# Reading a Binding Site Through Single Replacements

Q: What stands out on this face of the target?

A: An arginine in a loop, a fixed positive charge beside a largely greasy groove. The target is a DUF2384 domain-containing protein from Rhodohalobacter sp. SW132, and the binder is a small helical protein. Everything here, structures and outcomes alike, comes from computation; nothing was measured in the laboratory.

Target sequence: MLMSEYPSNNIFRDAGVAYVSQNEAEKVKMVRAGLLKESIEKLSEITSISVKDLVTVLPVSERQFNRYDSNTRLKKDLSEHVLIIADVLLKGTDVFGSPEKFKTWVFTPNTALGSEKPFTLLDTSFGAALVTDLLGRIEHGVYS

Starting binder sequence: MSEEEKKEKRKKELFELKLALSQQRLKVRKSAFLNSLAFSNLMQDRKENGEGKDKEKTKELRRAKKETDEAFEKASEELLAKIEAVEELMKQ

Structure prediction before any mutation:
Amino acid sequence: MLMSEYPSNNIFRDAGVAYVSQNEAEKVKMVRAGLLKESIEKLSEITSISVKDLVTVLPVSERQFNRYDSNTRLKKDLSEHVLIIADVLLKGTDVFGSPEKFKTWVFTPNTALGSEKPFTLLDTSFGAALVTDLLGRIEHGVYS
Amino acid sequence: MSEEEKKEKRKKELFELKLALSQQRLKVRKSAFLNSLAFSNLMQDRKENGEGKDKEKTKELRRAKKETDEAFEKASEELLAKIEAVEELMKQ
Repeated sequence: MLMSEYPSNNIFRDAGVAYVSQNEAEKVKMVRAGLLKESIEKLSEITSISVKDLVTVLPVSERQFNRYDSNTRLKKDLSEHVLIIADVLLKGTDVFGSPEKFKTWVFTPNTALGSEKPFTLLDTSFGAALVTDLLGRIEHGVYS
Repeated sequence: MSEEEKKEKRKKELFELKLALSQQRLKVRKSAFLNSLAFSNLMQDRKENGEGKDKEKTKELRRAKKETDEAFEKASEELLAKIEAVEELMKQ
């Protein structure tokens, strides 16, 4: 499916409701147990965003992150934020049709966000919600 | 209904179905990602705890894995159904 097709007239009501994740219960359990550091490495692979860049929006210092082994269990707040940004980054990859196109967009200052890079807003759940909303608008052709 | 109206209606139906297909692909990708994480968590727990060391943690990880298996399987079945629907509409 080519997401770049911009509809002139469609109904996104169900898409908005369906976007509310059905996996929230699983996320709660996984966050309480603690994700592994390799979760960030896997996210980097599927989004083509470097681990170094991902760490800049996660609640962990680069120094401490580099001390972790791949099997290190992450603290609850870090585990939760990994899943928050994963939802946004996976959506963005789909909306733009490739990791490379999304990567260019997410790291480019955006007028709709006060000339901030969308990526830098991912350091809070509020910023993640703003980026998610903008991706939804792009997907539904509001800007075409 | 005129022929022009029939063509326009079909274009709208195909577009809406393709959008639903794309959204279902995202659900599959998200559920696959979560399933992969749940599997790794459970495998690491088995290395750390062995049988019986922390039974509550192991139970939670098994439940998470099972739930992500079911979510991934359901999302994948719905994706296949939508692919078939798009292909069928395109034959017209």

Q: How does the starting binder meet that site?

A: The arginine is the target's R73, and the binder's E48 forms a salt bridge with it. Most of the interface comes from the binder's helix 1. There F33 sits among the target's K42, L43, I46, A86 and L90, L34 and L37 both rest on M30, and R29 forms a salt bridge with D94. Helix 2 adds lighter contacts, including a salt bridge from E67 to K29.

## 1. E60->Y

Q: Binder residue E60, on helix 2, has only marginal contact with the target's K29. What does the replacement E60->Y do?

A: The design is a better predicted binder than the starting sequence, and it becomes the parent sequence. Y60 now lies against the target's P7, K29 and R32, while the modelled binder shifts and N41 loses a hydrogen bond to R73. A likely reason is that a broad aromatic ring offers more contact surface here than the glutamate did.

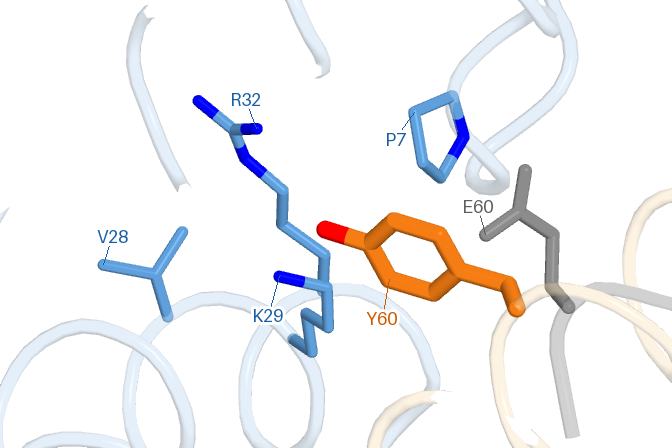
Close-up of E60->Y, with the old side chain in gray, the new one in orange and target residues P7, V28, K29 and R32 in blue. Here and below, any dashes link polar atoms that lie close in one sampled model; the text follows the consensus of the predictions, so the two can differ.

## 2. S36->Q

Q: In the parent sequence, S36 on helix 1 hydrogen-bonds to the target's K42 through both its backbone and its side chain. What follows from S36->Q?

A: The replacement is predicted to be neutral, so the parent sequence stays. Q36 gives up both hydrogen bonds and instead lies along K42, with a shift in the pose. Perhaps the contact made by the longer side chain offsets the lost hydrogen bonds.

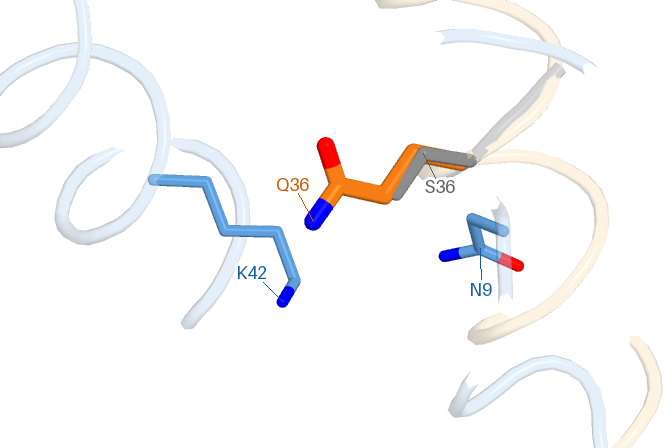
Close-up of S36->Q, the old binder laid onto the new pose, with target residues N9 and K42.

## 3. E67->K

Q: E67, on helix 2, touches the target's E26 and K29 and forms a salt bridge with K29. What if its charge is reversed by E67->K?

A: A predicted loss: this design is poorer than the parent sequence, which is kept. K67 still touches E26, but the salt bridge to K29 is gone. Elsewhere L34 loses L83 and L37 loses M30, although N41 regains a hydrogen bond to R73. Putting a positive charge where a negative one had paired with a lysine probably contributes.

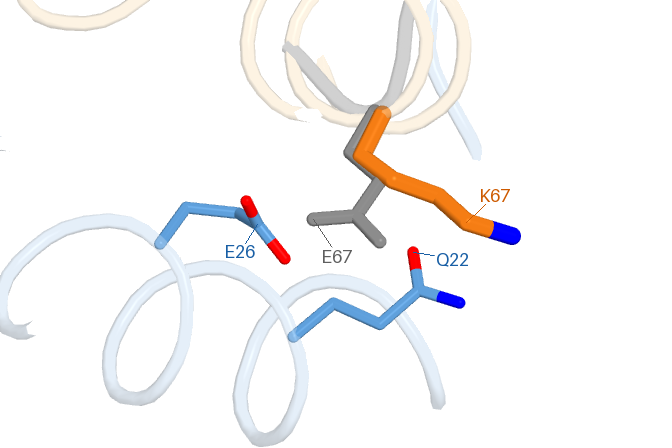
Close-up of E67->K, the old binder laid onto the new pose, with target residues Q22 and E26.

## 4. R29->W

Q: R29, on helix 1, forms a salt bridge with the target's D94 and a hydrogen bond to T93. What does R29->W do?

A: It is predicted to be strongly deleterious, and the parent sequence remains. The model no longer places the binder with confidence, so the new contacts cannot be read. The old ones suggest a reason: tryptophan has no positive charge with which to answer D94.

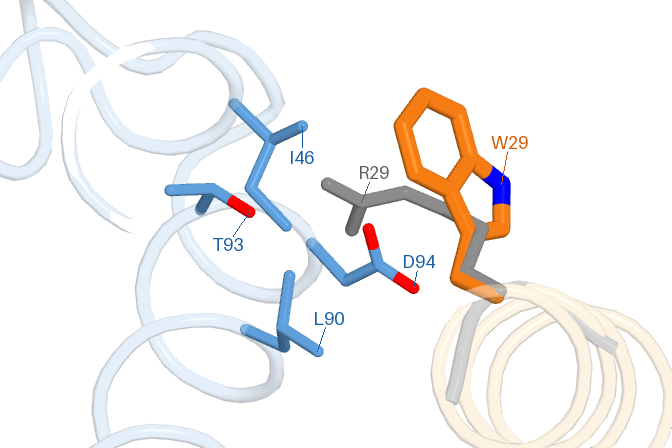
Close-up of R29->W, the variant laid onto the earlier design's pose, with target residues I46, L90, T93 and D94.

## 5. F33->W

Q: F33, on helix 1, fills a mostly greasy spot formed by the target's K42, L43, I46, A86 and L90. Can a larger aromatic, F33->W, take its place?

A: The predicted effect is negative, and large; the parent sequence carries on. No trustworthy placement comes out of the modelling, so W33 has no contacts to report. Both side chains are aromatic and mostly nonpolar, so the extra size of tryptophan is the likelier problem.

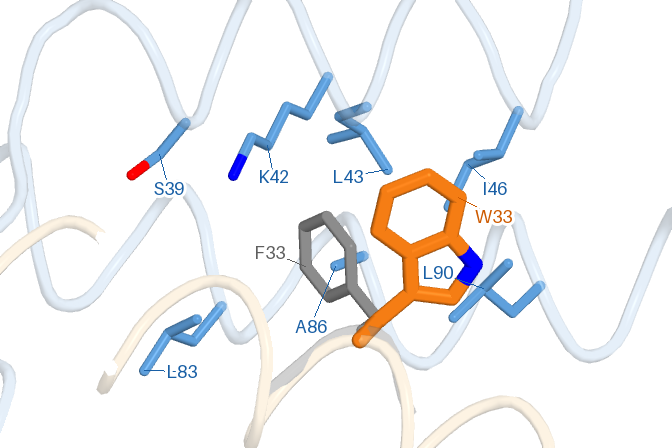
Close-up of F33->W, the variant laid onto the earlier design's pose, with target residues S39, K42, L43, I46, L83, A86 and L90.

## 6. L37->F

Q: L37, on helix 1, nestles against the target's M30, L35 and S39. How does L37->F fare?

A: This design is a far poorer predicted binder, and the parent sequence is unchanged. The modelled complex loses its certainty, leaving only the old contacts to reason from. Phenylalanine is as greasy as leucine but bulkier, so a lack of room is a reasonable inference.

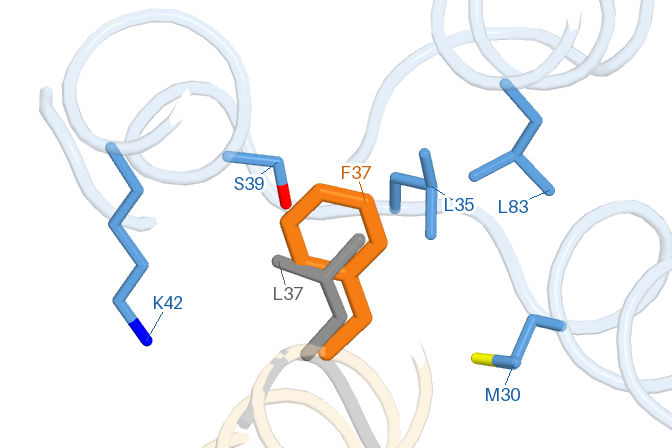
Close-up of L37->F, with target residues M30, L35, S39, K42 and L83.

## 7. L37->Y

Q: At the same binder position, what does L37->Y do, with a ring that also carries a hydroxyl?

A: Again there is a large predicted loss, and the parent sequence stays in place. As with phenylalanine, the binder's position cannot be modelled reliably. Since rings with and without a hydroxyl both fail beside M30, L35 and S39, the bulk they share is the simpler suspect.

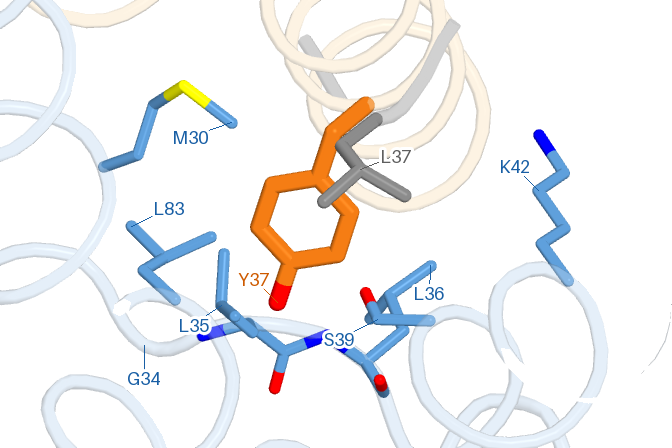
Close-up of L37->Y, the variant laid onto the earlier design's pose, with target residues M30, G34, L35, L36, S39, K42 and L83.

## 8. N41->Q

Q: N41, on helix 1, reaches the target's R73 only through a hydrogen bond from its own backbone. What changes with N41->Q, which keeps the amide but lengthens the side chain?

A: A predicted gain: the design is better than its parent and becomes the new parent sequence. The side chain of Q41 now hydrogen-bonds to the backbone of the target's M30 and G34 and lies against M30 and L35. The bond to R73 is no longer present. The extra length probably lets the amide reach partners that asparagine did not.

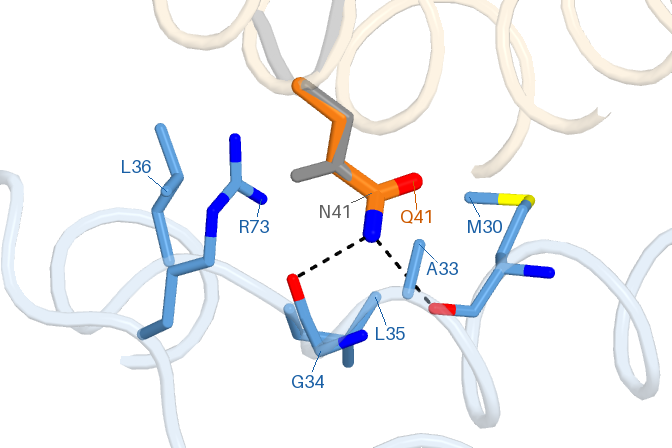
Close-up of N41->Q, with target residues M30, A33, G34, L35, L36 and R73.

## 9. Q41->Y

Q: Q41 now holds the backbone of the target's M30 and G34. Can Q41->Y, an aromatic with a polar tip, do the same job?

A: It is a far poorer predicted binder, so the parent sequence keeps Q41. The modelling gives no dependable pose, and no contacts can be assigned to Y41. Tyrosine lacks the amide that makes the hydrogen bonds in the parent, and its bulky ring may not fit either.

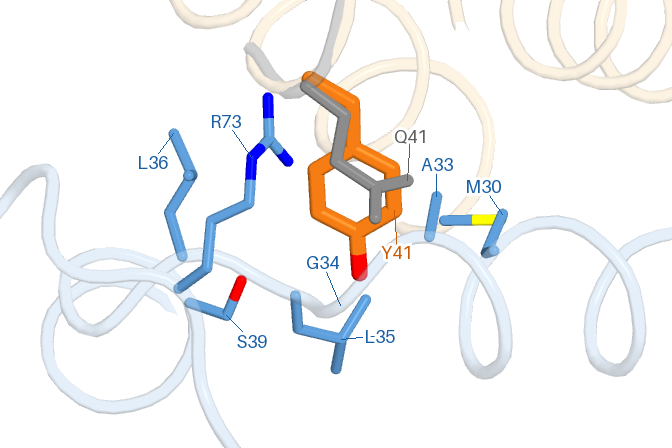
Close-up of Q41->Y, the variant laid onto the earlier design's pose, with target residues M30, A33, G34, L35, L36, S39 and R73.

## 10. Q41->F

Q: What if the ring at this position has no polar group at all, as in Q41->F?

A: The replacement is predicted to be strongly deleterious, and the parent sequence is retained. Here too the complex cannot be modelled with confidence. Phenylalanine can neither replace the side-chain hydrogen bonds to M30 and G34 nor match the slimmer shape of glutamine, and the result does not separate these two explanations.

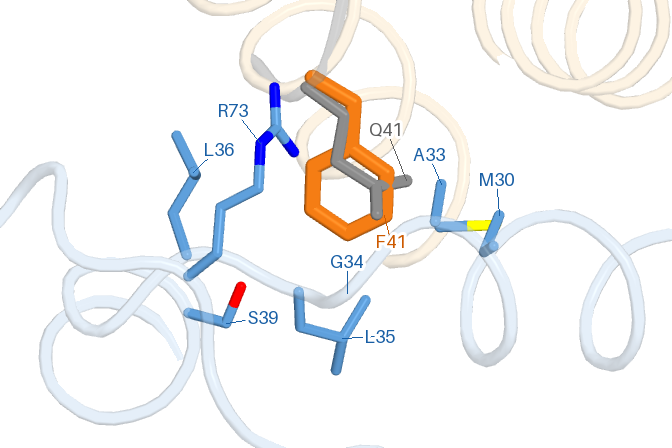
Close-up of Q41->F, the variant laid onto the earlier design's pose, with target residues M30, A33, G34, L35, L36, S39 and R73.

## 11. A20->E

Q: A20, on helix 1, has no steady contact with the target. Does adding a charge there, A20->E, matter?

A: Hardly: the design is predicted to be on a par with the parent sequence, which stays. E20 finds no steady partner on the target either. Its neighbor L19 picks up a contact with H140, without a visible benefit.

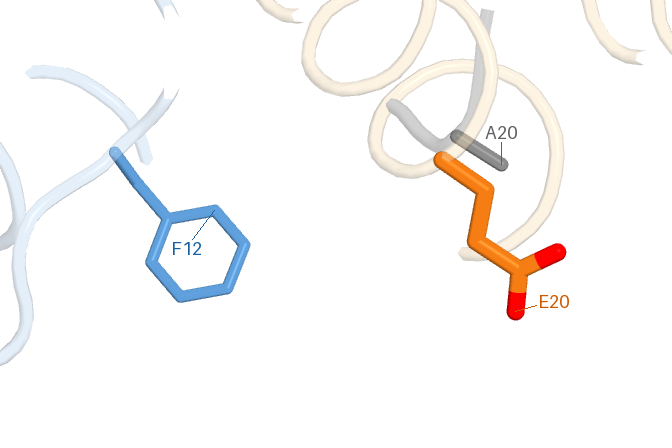
Close-up of A20->E, with target residue F12.

## 12. E48->D

Q: E48, on helix 1, pairs with the target's distinctive R73. What does the shorter acid do in E48->D?

A: The predicted effect is neutral, and the parent sequence is kept. D48 still forms the salt bridge with R73. Both side chains carry the same negative charge, which is likely what matters most here.

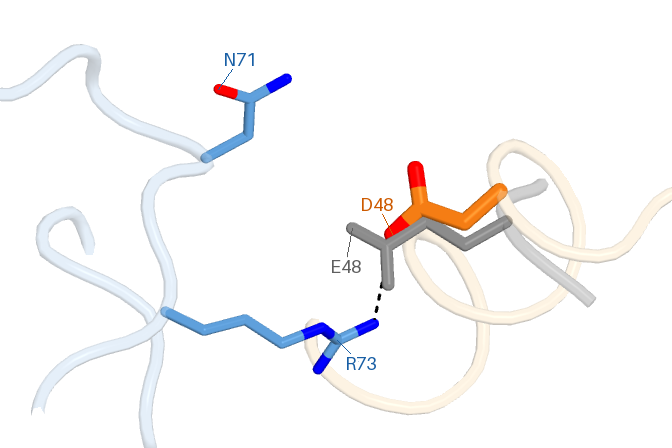
Close-up of E48->D, with target residues N71 and R73.

## 13. K82->Q

Q: K82, on helix 2, has no steady contact with the target. What does removing its charge by K82->Q do?

A: No real change is predicted, and the parent sequence continues. Q82 makes no steady contact either, which fits a position that plays little direct part in the interface.

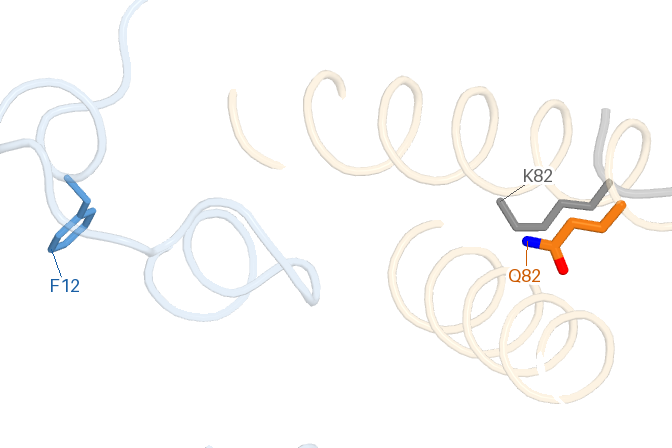
Close-up of K82->Q, with target residue F12.

## 14. A64->E

Q: A64, on helix 2, is a small residue resting on the target's K29. What does A64->E bring?

A: A large predicted loss, leaving the parent sequence in place. E64 does gain a salt bridge with K29, but it also sits near the like-charged E26. As the pose shifts, F15 loses S144, L19 loses E139 and L34 loses L83. The added size and the nearby negative charge may outweigh the new pairing.

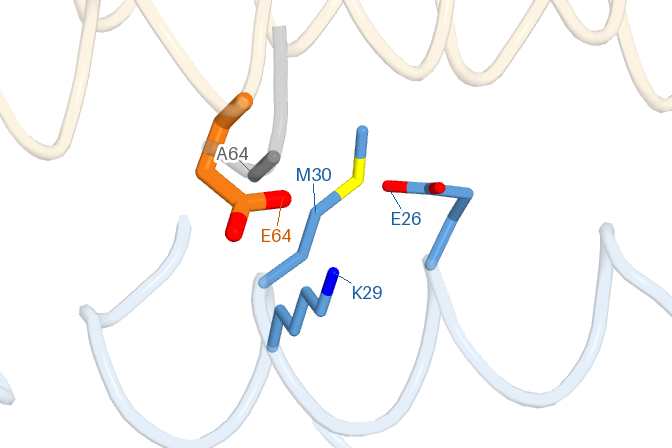
Close-up of A64->E, with target residues E26, K29 and M30.

## 15. S40->N

Q: S40, on helix 1, hydrogen-bonds to both E38 and K42 of the target. What happens with S40->N, polar but larger?

A: This is a far poorer predicted binder, and the parent sequence holds. N40 keeps the hydrogen bond to E38 and leans on that residue, but loses the one to K42. The pose moves, S36 loses its backbone hydrogen bond to K42, and F15 loses Y143 and S144. The larger side chain may disturb a close fit.

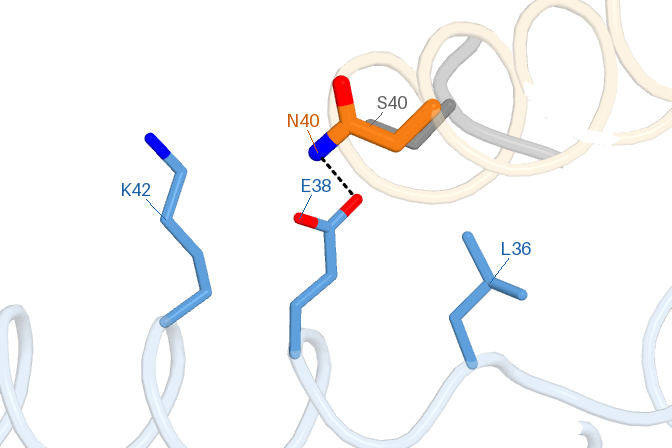
Close-up of S40->N, with target residues L36, E38 and K42.

## 16. K30->Y

Q: K30, on helix 1, lies against the target's D87. What does K30->Y change?

A: The predicted effect is strongly negative, so the parent sequence stands. Yet Y30 touches more of the target, reaching K27, D87 and L90 and hydrogen-bonding to D87. The pose shifts and F15 loses S144. Losing a positive charge beside an aspartate may hurt, but these contacts do not account for so large a drop.

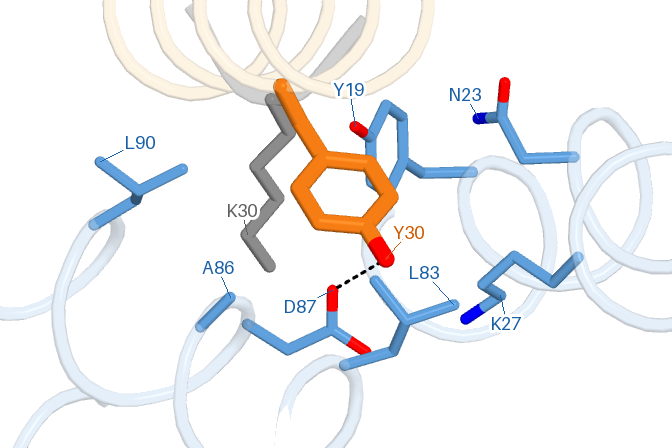
Close-up of K30->Y, with target residues Y19, N23, K27, L83, A86, D87 and L90.

## 17. R29->Q

Q: Back at R29, which pairs with the target's D94, what does R29->Q do, keeping a polar side chain but dropping the charge?

A: It is predicted to be far worse than the parent sequence, which remains. The binder's placement becomes uncertain, as it does with tryptophan. Two very different neutral side chains fail here, which points to the lost positive charge.

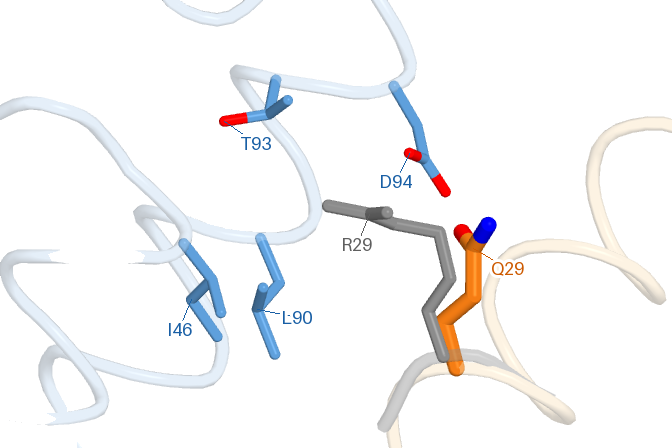
Close-up of R29->Q, the variant laid onto the earlier design's pose, with target residues I46, L90, T93 and D94.

## 18. R62->E

Q: R62, on helix 2, has no steady contact with the target. What does the charge reversal R62->E do?

A: The design is a far better predicted binder, and it becomes the parent sequence. E62 touches nothing on the target, but the pose shifts: L19 gains H140, R25 gains a salt bridge with D94, and R29 gains a hydrogen bond to T93. In exchange, F15 loses Y143 and S144, and F33 loses L90. The contacts do not show why a residue away from the interface has so large an effect.

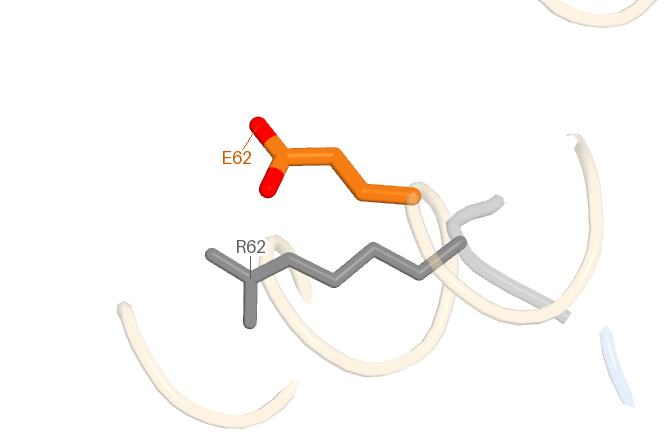
Close-up of R62->E, the old binder laid onto the new pose, with no target residue close enough to be drawn.

## The design that results

Q: Which design is best overall?

A: The last parent sequence, carrying E60->Y, N41->Q and R62->E, is predicted to be far better than the start. In its model, Y60 has moved to the target's D14 and A15, Q41 still holds the backbone of M30 and G34, and both D45 and E48 pair with R73.

Final binder sequence: MSEEEKKEKRKKELFELKLALSQQRLKVRKSAFLNSLAFSQLMQDRKENGEGKDKEKTKYLERAKKETDEAFEKASEELLAKIEAVEELMKQ

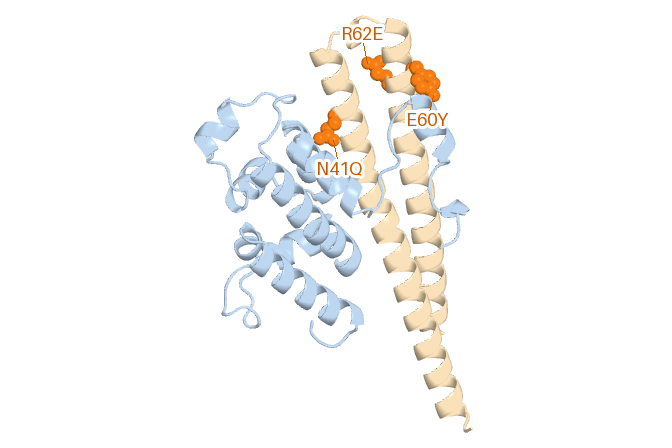
The whole final complex, target in pale blue and binder in pale orange, with the side chains that differ from the start as orange spheres.

## What this target wants from a binder

Q: Which positions carry the interface, and what should each offer?

A: The predictions favor a helix 1 that matches charge with charge and fills the groove without crowding it. Position 29 wants arginine for D94, since both neutral replacements fail. Position 48 wants an acid for R73, and either length serves. Position 33 favors phenylalanine over tryptophan, and 37 favors leucine over larger rings. Position 41 favors glutamine, whose side chain reaches the target's backbone; asparagine is weaker in the predictions and aromatics are much worse. Serine at 40 and lysine at 30 are best kept, though each rests on one replacement.

Q: And helix 2?

A: Tyrosine suits position 60, a small residue suits 64, and an acid suits 67, near K29. Glutamate at 62 is strongly favored for reasons the contacts leave open. Positions 20, 36 and 82 tolerate the one change tried at each.

Q: What should be avoided?

A: Large rings at 33, 37 and 41, loss of the positive charge at 29, and the assumption that more contacts mean a better binder: at 30 and 64, new contacts come with large predicted losses.